The target is phosphoserine phosphatase 1 from Clostridia.

Target sequence: MTTRLYIARHGQSEWNLENKIQGIQDTNLTETGIRQAQLLAKRLKSEKIDCIYSSDLKRAHETAQIIAQEFGLEVKKIPELREMSFGVWEGLTAEEINKLYKEIYQLWRINPDKAVIEKAETLKEVQKRILIETYNIIEENRGKNILIVSHGTSIKALILGILGIDLSFYPKIRLDNTSLNIIDIKEDGKAVLVLLNDTCHLRSDV

Starting antibody Fv, numbered sequentially along each chain: VH: QVQLQQWGAGLLKPSETLSLTCGVYGESARYGFWSWVRQPPGKRLEWIGEILYESIANYHPSLKSRVTISLDMSKNQFSLNLTSVTAADTAVYFCARPGKDNITALEPWGQGTLVTVSS VL: DIQMTQSPSFVSASVGDRVTITCRASQGVSNILAWYQQKPGKAPKLVIYAVSNLHSGVPSRFSGSGSGTEFTLTISSLQPEDFATYYCQHDFQHWSFGQGTKLEIK

Structure prediction before any mutation:
Amino acid sequence: MTTRLYIARHGQSEWNLENKIQGIQDTNLTETGIRQAQLLAKRLKSEKIDCIYSSDLKRAHETAQIIAQEFGLEVKKIPELREMSFGVWEGLTAEEINKLYKEIYQLWRINPDKAVIEKAETLKEVQKRILIETYNIIEENRGKNILIVSHGTSIKALILGILGIDLSFYPKIRLDNTSLNIIDIKEDGKAVLVLLNDTCHLRSDV
Amino acid sequence: QVQLQQWGAGLLKPSETLSLTCGVYGESARYGFWSWVRQPPGKRLEWIGEILYESIANYHPSLKSRVTISLDMSKNQFSLNLTSVTAADTAVYFCARPGKDNITALEPWGQGTLVTVSS
Amino acid sequence: DIQMTQSPSFVSASVGDRVTITCRASQGVSNILAWYQQKPGKAPKLVIYAVSNLHSGVPSRFSGSGSGTEFTLTISSLQPEDFATYYCQHDFQHWSFGQGTKLEIK
């Protein structure tokens, strides 16, 4: 009996468009983000989703709600699925961070697992909380198709943790808005990565 | 309230395998990361590793090649195996879990087991 | 690894005294520092988590503070049962502990 995780990043937000670090700031989806979520929902209709969970931040929850409408399902909001808190970086662009926090920013880009950002979570802390919660969700839904809607950094940390890959590999993974990732969890707990950063639903958008 | 109790052999010869078990009482061991920590005589505490759900284990890099932590959810127990022991592995070994209110702190701890590696 | 260095290594104090123990991290850390009390032959017990929060059941004479690289544990009025070794701890990449401060009552 295999449990299938469908893991999606939220649609484009206002601060994605402005290239600002969001963290736990509660930003809204853009019209583009809503359209991206609608396209993902259409793609997922054939996948027989049994349950839907999301971060409680608006951009992720609204993405999940748009998808849930296609399945007649409720979305369960889970605070532990939130994005990494980026502390003093929240609201800043990469250029502003590089100017104000150059050494820590360089460390984040190369070895994010070693970076400590003022008033932020560490990448390890994010990985711990999202792993704990994801495995609770798996235990409650064994053998089912589970959709989880979360954020860029939190999903990368989750995938690396499930696969037993060191967090130093974080910079080598890219996750686009509404990208779909699929992991199968076998009965013995072994995990198989089936799909990573897939956005084929966006290519049919004209 | 969660309580941890540990057992296992306390006297080993060099090259043997250290094997300790920790029983979890008052909550399910399927929730949260469960840790092993050791304290060599007169020295600071050293974290060994942790396990989540029987499948996600993290180990201190200096011990990774010799250590295995296992979780048996049906028995509500987790265990430590440390292979190829030497006198440097003599320590009091504790099991512990992340704190109820904060997963970045350890509470509660097991009672501790002195493991002595003879020469 | 982040090195956690405590000072002083040893304190001799009388009942009723105010005692302060300092923990320094080799790099800046977030608000994930904890303090433990350990009596001879016993497991450590959590005193403070997240820099300044008292663990349930810990007397209010204990307090924690600090930020960045420097953190303190304070006992405002020392009691006989406070004799112990105190450790700071950070969970950055993996759990890391200070070398301890032994507090003797006298």

All structures and binding effects described here are computed predictions that have not been tested experimentally.

## Mutant 1: two tyrosines and an aspartate

With heavy-chain F33Y/L52D and light-chain Q93Y, predicted affinity decreases sharply from the starting design. Originally, heavy-chain F33 rests against target K128 and I132, heavy-chain L52 meets target L131 and I132, and light-chain Q93 only grazes the surface. The mutant cannot be placed reliably. Bringing a charge and a hydroxyl to a hydrophobic patch is a plausible cause, though neither is tested alone.

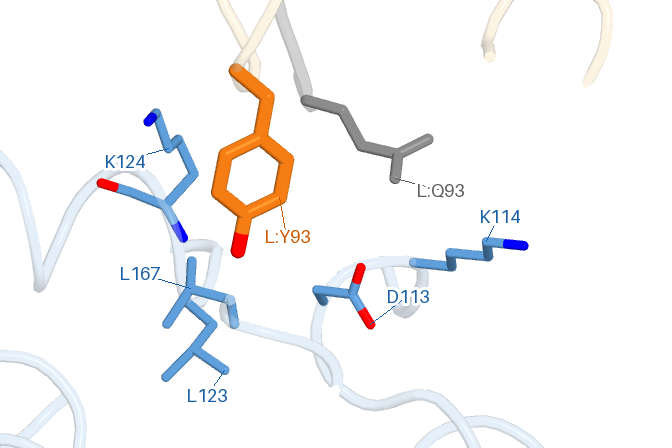
Light-chain Q93Y overlaid on the earlier pose near target D113, K114 and K124, with the old side chain gray, the new one orange and target residues blue. Each close-up shows one of several predicted models, with close polar atoms joined by dashes; the text follows the consensus of the predictions, so the two can differ.

## Mutant 2: leucine, threonine and valine

Heavy-chain F33L/S55T/I103V is predicted to bind far more weakly than the start. In the starting design, heavy-chain F33 and I103 both lie against target K128 and I132, while heavy-chain S55 brushes target Y135 and G189. No dependable pose emerges, but shrinking both hydrophobic side chains may leave their shared patch poorly covered.

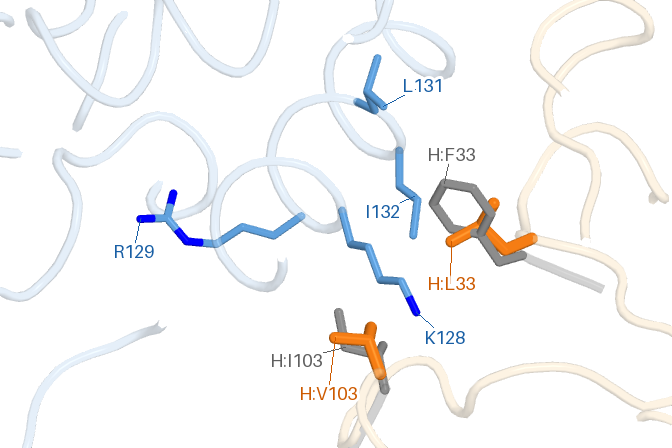
Heavy-chain F33L/I103V with target K128, R129, L131 and I132.

## Mutant 3: two charges and a leucine

Combining heavy-chain Y31E/N58K with light-chain F92L greatly reduces predicted binding. Beforehand, heavy-chain Y31 leans on target N136, heavy-chain N58 has no steady partner, and light-chain F92 nestles against target K114, V116 and T122. The new contacts are uncertain, so either lost ring or either added charge could be responsible.

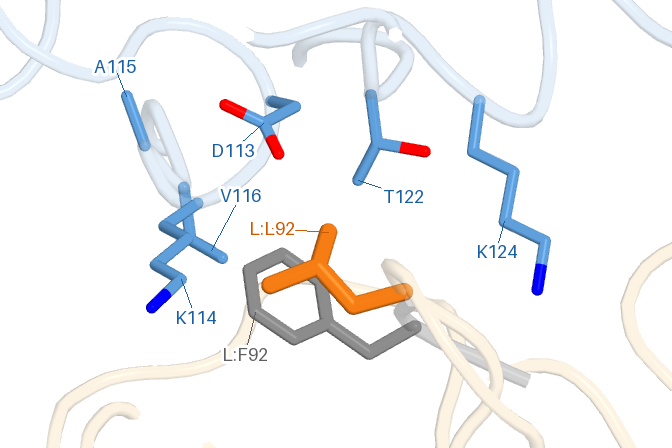
Light-chain F92L beside target K114, V116 and T122.

## Mutant 4: proline and lysine

Heavy-chain Y53P with light-chain I32K scores far below the start. Heavy-chain Y53 originally lies against target Y135 and hydrogen-bonds to target E139, while light-chain I32 touches target E125. Proline offers neither an aromatic ring nor a hydroxyl, and it constrains the backbone. That may outweigh any attraction between the lysine and E125, although the mutant's position is too uncertain to tell.

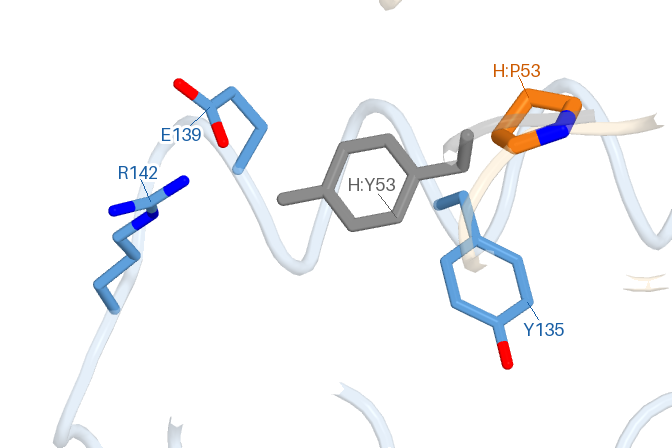
Heavy-chain Y53P overlaid on the earlier pose, with target Y135, E139 and R142.

## Mutant 5: smaller side chains

Predicted binding is essentially unchanged by heavy-chain Y31F/I56V plus light-chain I32G, so the start remains the running best. Heavy-chain V56 keeps target Y135 and trades I162 for L131, a similar hydrophobic partner. Heavy-chain F31 and light-chain G32 now only skim target N136 and E125, respectively.

Elsewhere, light-chain D91 loses its salt bridge to target K128, and heavy-chain Y53 shifts its hydrogen bonding from target E139 to the backbone of Y135 and N136. The gains and losses may roughly cancel.

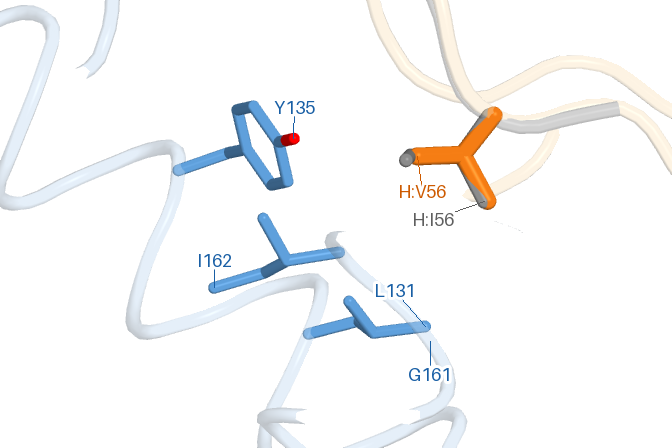
Heavy-chain I56V among target L131, Y135, G161 and I162.

## Mutant 6: tryptophan and lysine

Heavy-chain G32W/I103K is predicted to diminish binding. The tryptophan settles against target I132, which glycine hardly reaches. The lysine keeps I132 but loses isoleucine's contacts with target K128 and R129. Repulsion from those positive residues is a reasonable explanation, though tryptophan's bulk may also contribute.

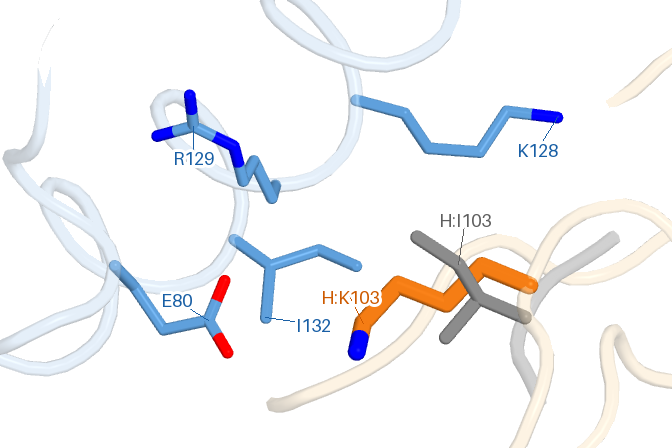
Heavy-chain I103K with target K128, R129 and I132.

## Mutant 7: tyrosine to arginine

With heavy-chain Y31R alone, predicted affinity increases, making this the running best. Where tyrosine rests on target N136, arginine forms a salt bridge with target E140. Heavy-chain S55 also gains a hydrogen bond to the backbone of target G189, while heavy-chain L52 slips off target I132. A long, positive side chain appears to suit this acidic stretch of the target.

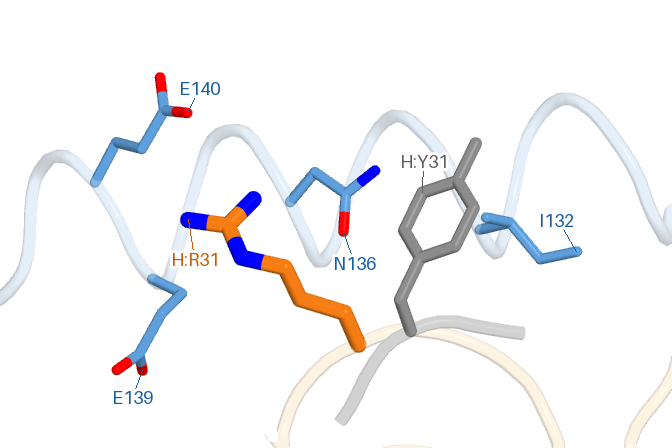
Heavy-chain Y31R near target N136, E139 and E140.

## Mutant 8: isoleucine to tyrosine

Adding heavy-chain I56Y to the running best makes predicted affinity decrease steeply. Isoleucine fits against target Y135 and I162, whereas tyrosine meets target L131 and G161 and hydrogen-bonds to Q127. Meanwhile, heavy-chain S55 loses its bond to target G189, and heavy-chain Y53 leaves target I138. The larger ring seems to disturb the loop's fit by more than its new hydrogen bond can repay.

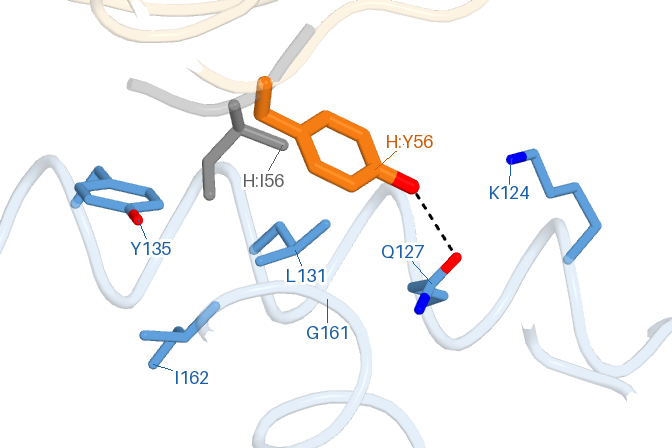
Heavy-chain I56Y with target Q127, L131, Y135, G161 and I162.

## Mutant 9: replacing two phenylalanines

Heavy-chain F33Q paired with light-chain F92K scores far below the running best. Before substitution, the heavy-chain ring covers target K128 and I132, and the light-chain ring covers target K114, A115, V116 and T122. The mutant has no trustworthy bound arrangement. Flexible polar side chains probably replace these broad nonpolar surfaces poorly, but their separate costs are unknown.

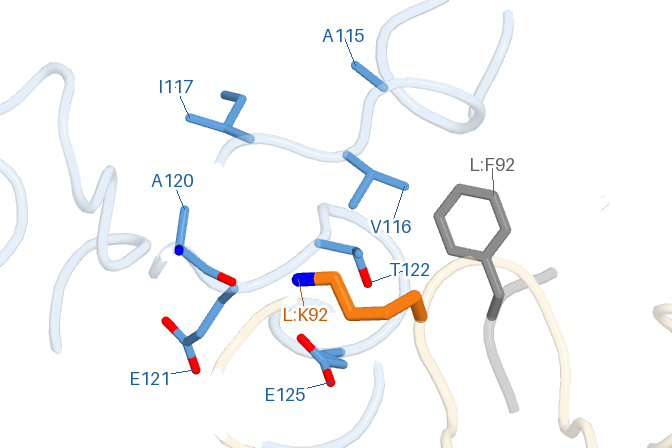
Light-chain F92K near target A115, V116 and T122.

## Mutant 10: threonine and aspartate

Together, heavy-chain G32T and light-chain N31D are predicted to boost binding, and both join heavy-chain Y31R in the running best. Their own contacts do not explain the gain: threonine only brushes target I132, and light-chain position 31 has no steady partner before or after.

The neighbors do rearrange. Heavy-chain R30 moves its salt bridge from target E139 to E133, and heavy-chain R31 gives up target E140 while its backbone hydrogen-bonds to target N136. Replacing flexible glycine may reshape the loop, though the aspartate could matter too.

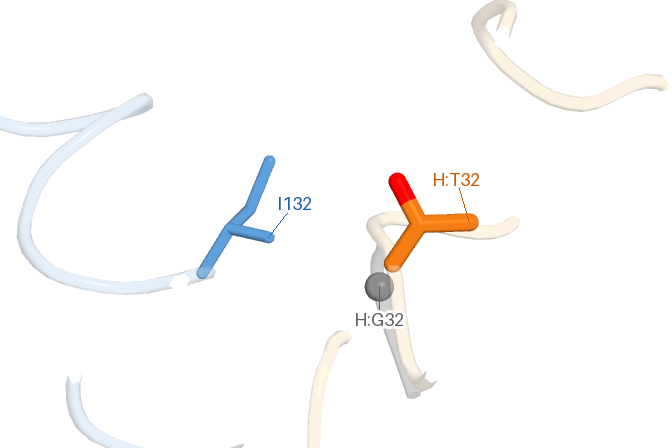
Heavy-chain G32T beside target I132.

## Mutant 11: tryptophan, lysine and leucine

Predicted binding is greatly reduced by heavy-chain E50W/Y53K with light-chain F92L. In the running best, heavy-chain E50 forms a salt bridge with target K128, heavy-chain Y53 meets target Y135 and G189, and light-chain F92 covers the patch around target V116. Removing the acid and both rings plausibly undermines several anchors, but the resulting pose is unresolved.

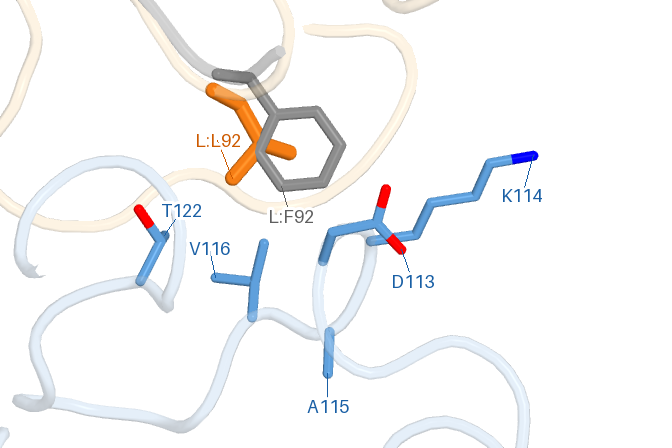
Light-chain F92L with target K114, A115, V116 and T122.

## Mutant 12: adding and removing methyl groups

Heavy-chain A29V/S55T/T104S is predicted to bind more tightly, and all three substitutions enter the running best. Heavy-chain T55 keeps serine's hydrogen bond to the backbone of target G189 and now also fits snugly against that residue. Heavy-chain R30 regains its salt bridge to target E139, and heavy-chain Y53 its hydrogen bond there.

Heavy-chain positions 29 and 104 make no consistent contact before or after. Threonine's extra methyl is therefore the most direct explanation, but indirect effects from the other substitutions remain possible.

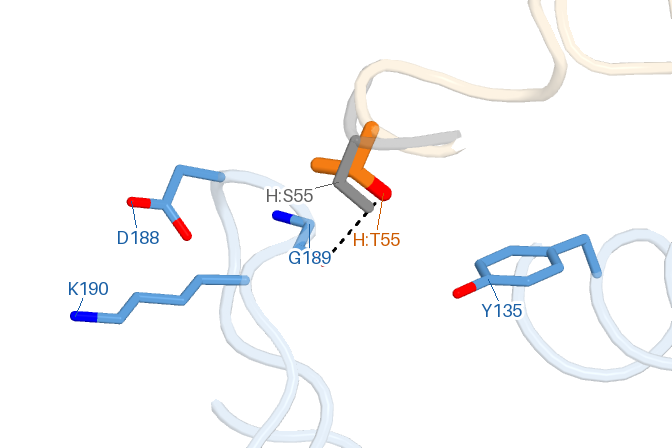
Heavy-chain S55T near target Y135, D188, G189 and K190.

## Mutant 13: leucine, isoleucine and asparagine

Predicted affinity decreases sharply with heavy-chain R31L/F33I and light-chain I32N. Heavy-chain L31 still touches target N136 but lacks the backbone hydrogen bond. Heavy-chain I33 keeps target K128 and I132 but misses L131, and heavy-chain E50 loses its salt bridge to target K128. Light-chain N32 replaces packing against target E125 with a hydrogen bond, which apparently cannot offset those losses.

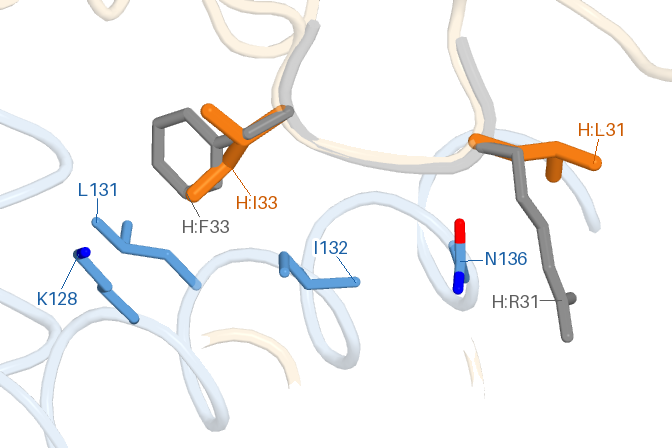
Heavy-chain R31L/F33I with target K128, L131, I132 and N136.

## Mutant 14: lysine and asparagine

Heavy-chain Y53K plus light-chain D91N is predicted to bind far more weakly. The lysine still lies along target Y135 but loses tyrosine's packing and hydrogen bond with target E139. The neutral asparagine gives up aspartate's salt bridges to target K124 and K128. Heavy-chain T55 also loses its bond to target G189. Both substitutions remove well-matched polar interactions, so either could drive the decline.

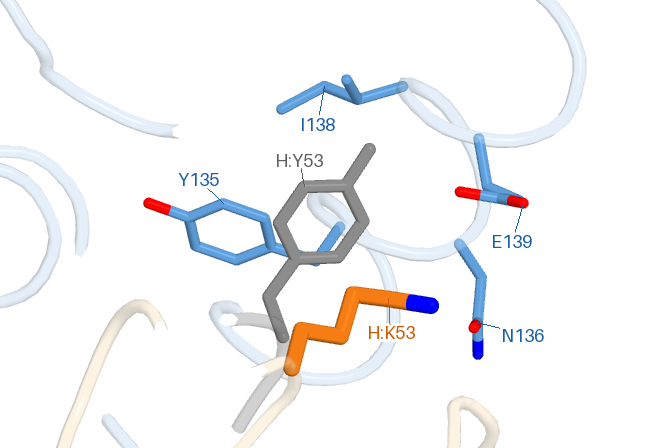
Heavy-chain Y53K beside target Y135, N136, I138 and E139.

## Mutant 15: threonine to phenylalanine

On its own, heavy-chain T32F scores below the running best. Despite its size, phenylalanine only grazes target I132, just as threonine does. Heavy-chain R31 recovers its salt bridge to target E140 but loses its backbone hydrogen bond to target N136. This suggests that how the loop sits matters more than that particular salt bridge.

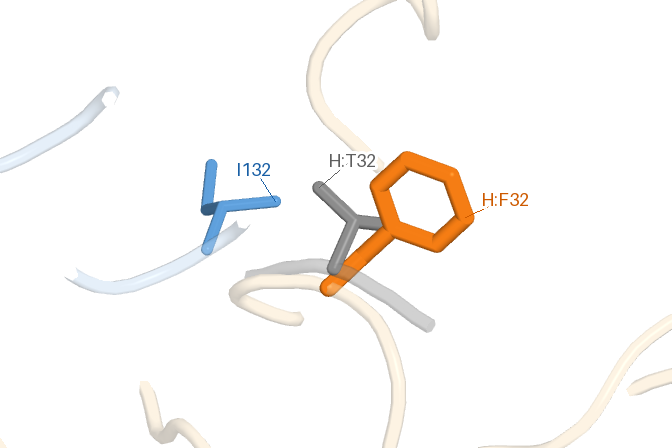
Heavy-chain T32F next to target I132.

## Mutant 16: leucine to valine

The single substitution heavy-chain L52V is predicted to diminish binding. Leucine spans target L131, I132 and Y135, while valine reaches only Y135. Heavy-chain I56 also loses contact with target Y135, and heavy-chain R31 loses its backbone bond to target N136. Being hydrophobic is apparently not enough here, as the side chain also needs reach.

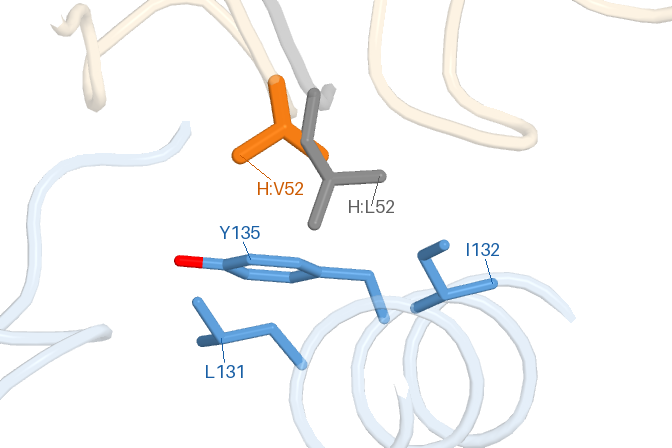
Heavy-chain L52V with target L131, I132 and Y135.

## Mutant 17: valine, aspartate and lysine

With heavy-chain T32V/E50D/I103K, predicted binding is greatly reduced. None of the new residues holds a steady target contact. Aspartate keeps glutamate's charge but loses the salt bridge to target K128, perhaps because it is shorter. Lysine gives up isoleucine's packing against target K128, R129 and I132, again consistent with charge repulsion, although the substitutions cannot be judged separately.

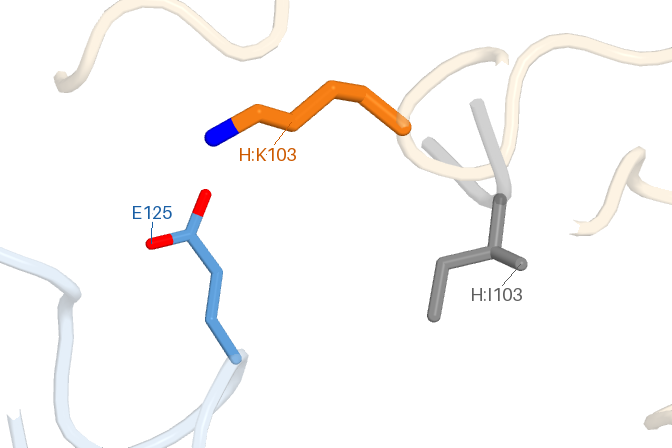
Heavy-chain I103K with target E125, the earlier binder overlaid on the new pose.

## What the predictions favor

The overall best is mutant 12, carrying heavy-chain A29V/Y31R/G32T/S55T/T104S and light-chain N31D. It is predicted to bind far more tightly than the start, with a confidently modeled interface.

Final sequence: VH: QVQLQQWGAGLLKPSETLSLTCGVYGESVRRTFWSWVRQPPGKRLEWIGEILYETIANYHPSLKSRVTISLDMSKNQFSLNLTSVTAADTAVYFCARPGKDNISALEPWGQGTLVTVSS VL: DIQMTQSPSFVSASVGDRVTITCRASQGVSDILAWYQQKPGKAPKLVIYAVSNLHSGVPSRFSGSGSGTEFTLTISSLQPEDFATYYCQHDFQHWSFGQGTKLEIK

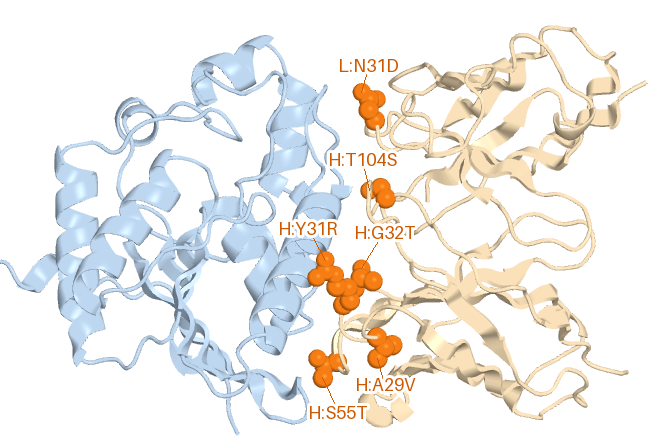
The whole final complex, with the target pale blue, the binder pale orange and side chains that differ from the start as orange spheres.

The predictions favor keeping a hydrophobic core against the target helix bearing K128, L131, I132 and Y135. On the heavy chain, that means phenylalanine at 33, leucine at 52, isoleucine at 103 and a compact branched residue at 56. Heavy-chain Y53 adds a ring against target Y135 and a hydrogen bond to E139, while light-chain F92 covers target K114, V116 and T122. Of these positions, only heavy-chain 52 and 56 are tested individually.

Around that core, the models favor complementary charges: heavy-chain E50 and light-chain D91 for target K128, with D91 also reaching target K124, and heavy-chain arginines at 30 and 31 near target E139 and E140. The gains come from substitutions outside the core, namely heavy-chain Y31R alone and combinations that place threonine at heavy-chain 32 and 55.

The predictions argue against shortening heavy-chain L52 or placing large rings at heavy-chain 32 or 56. They also disfavor combinations that replace the anchoring aromatic residues, put charges into the hydrophobic core or alter the acids facing target K128.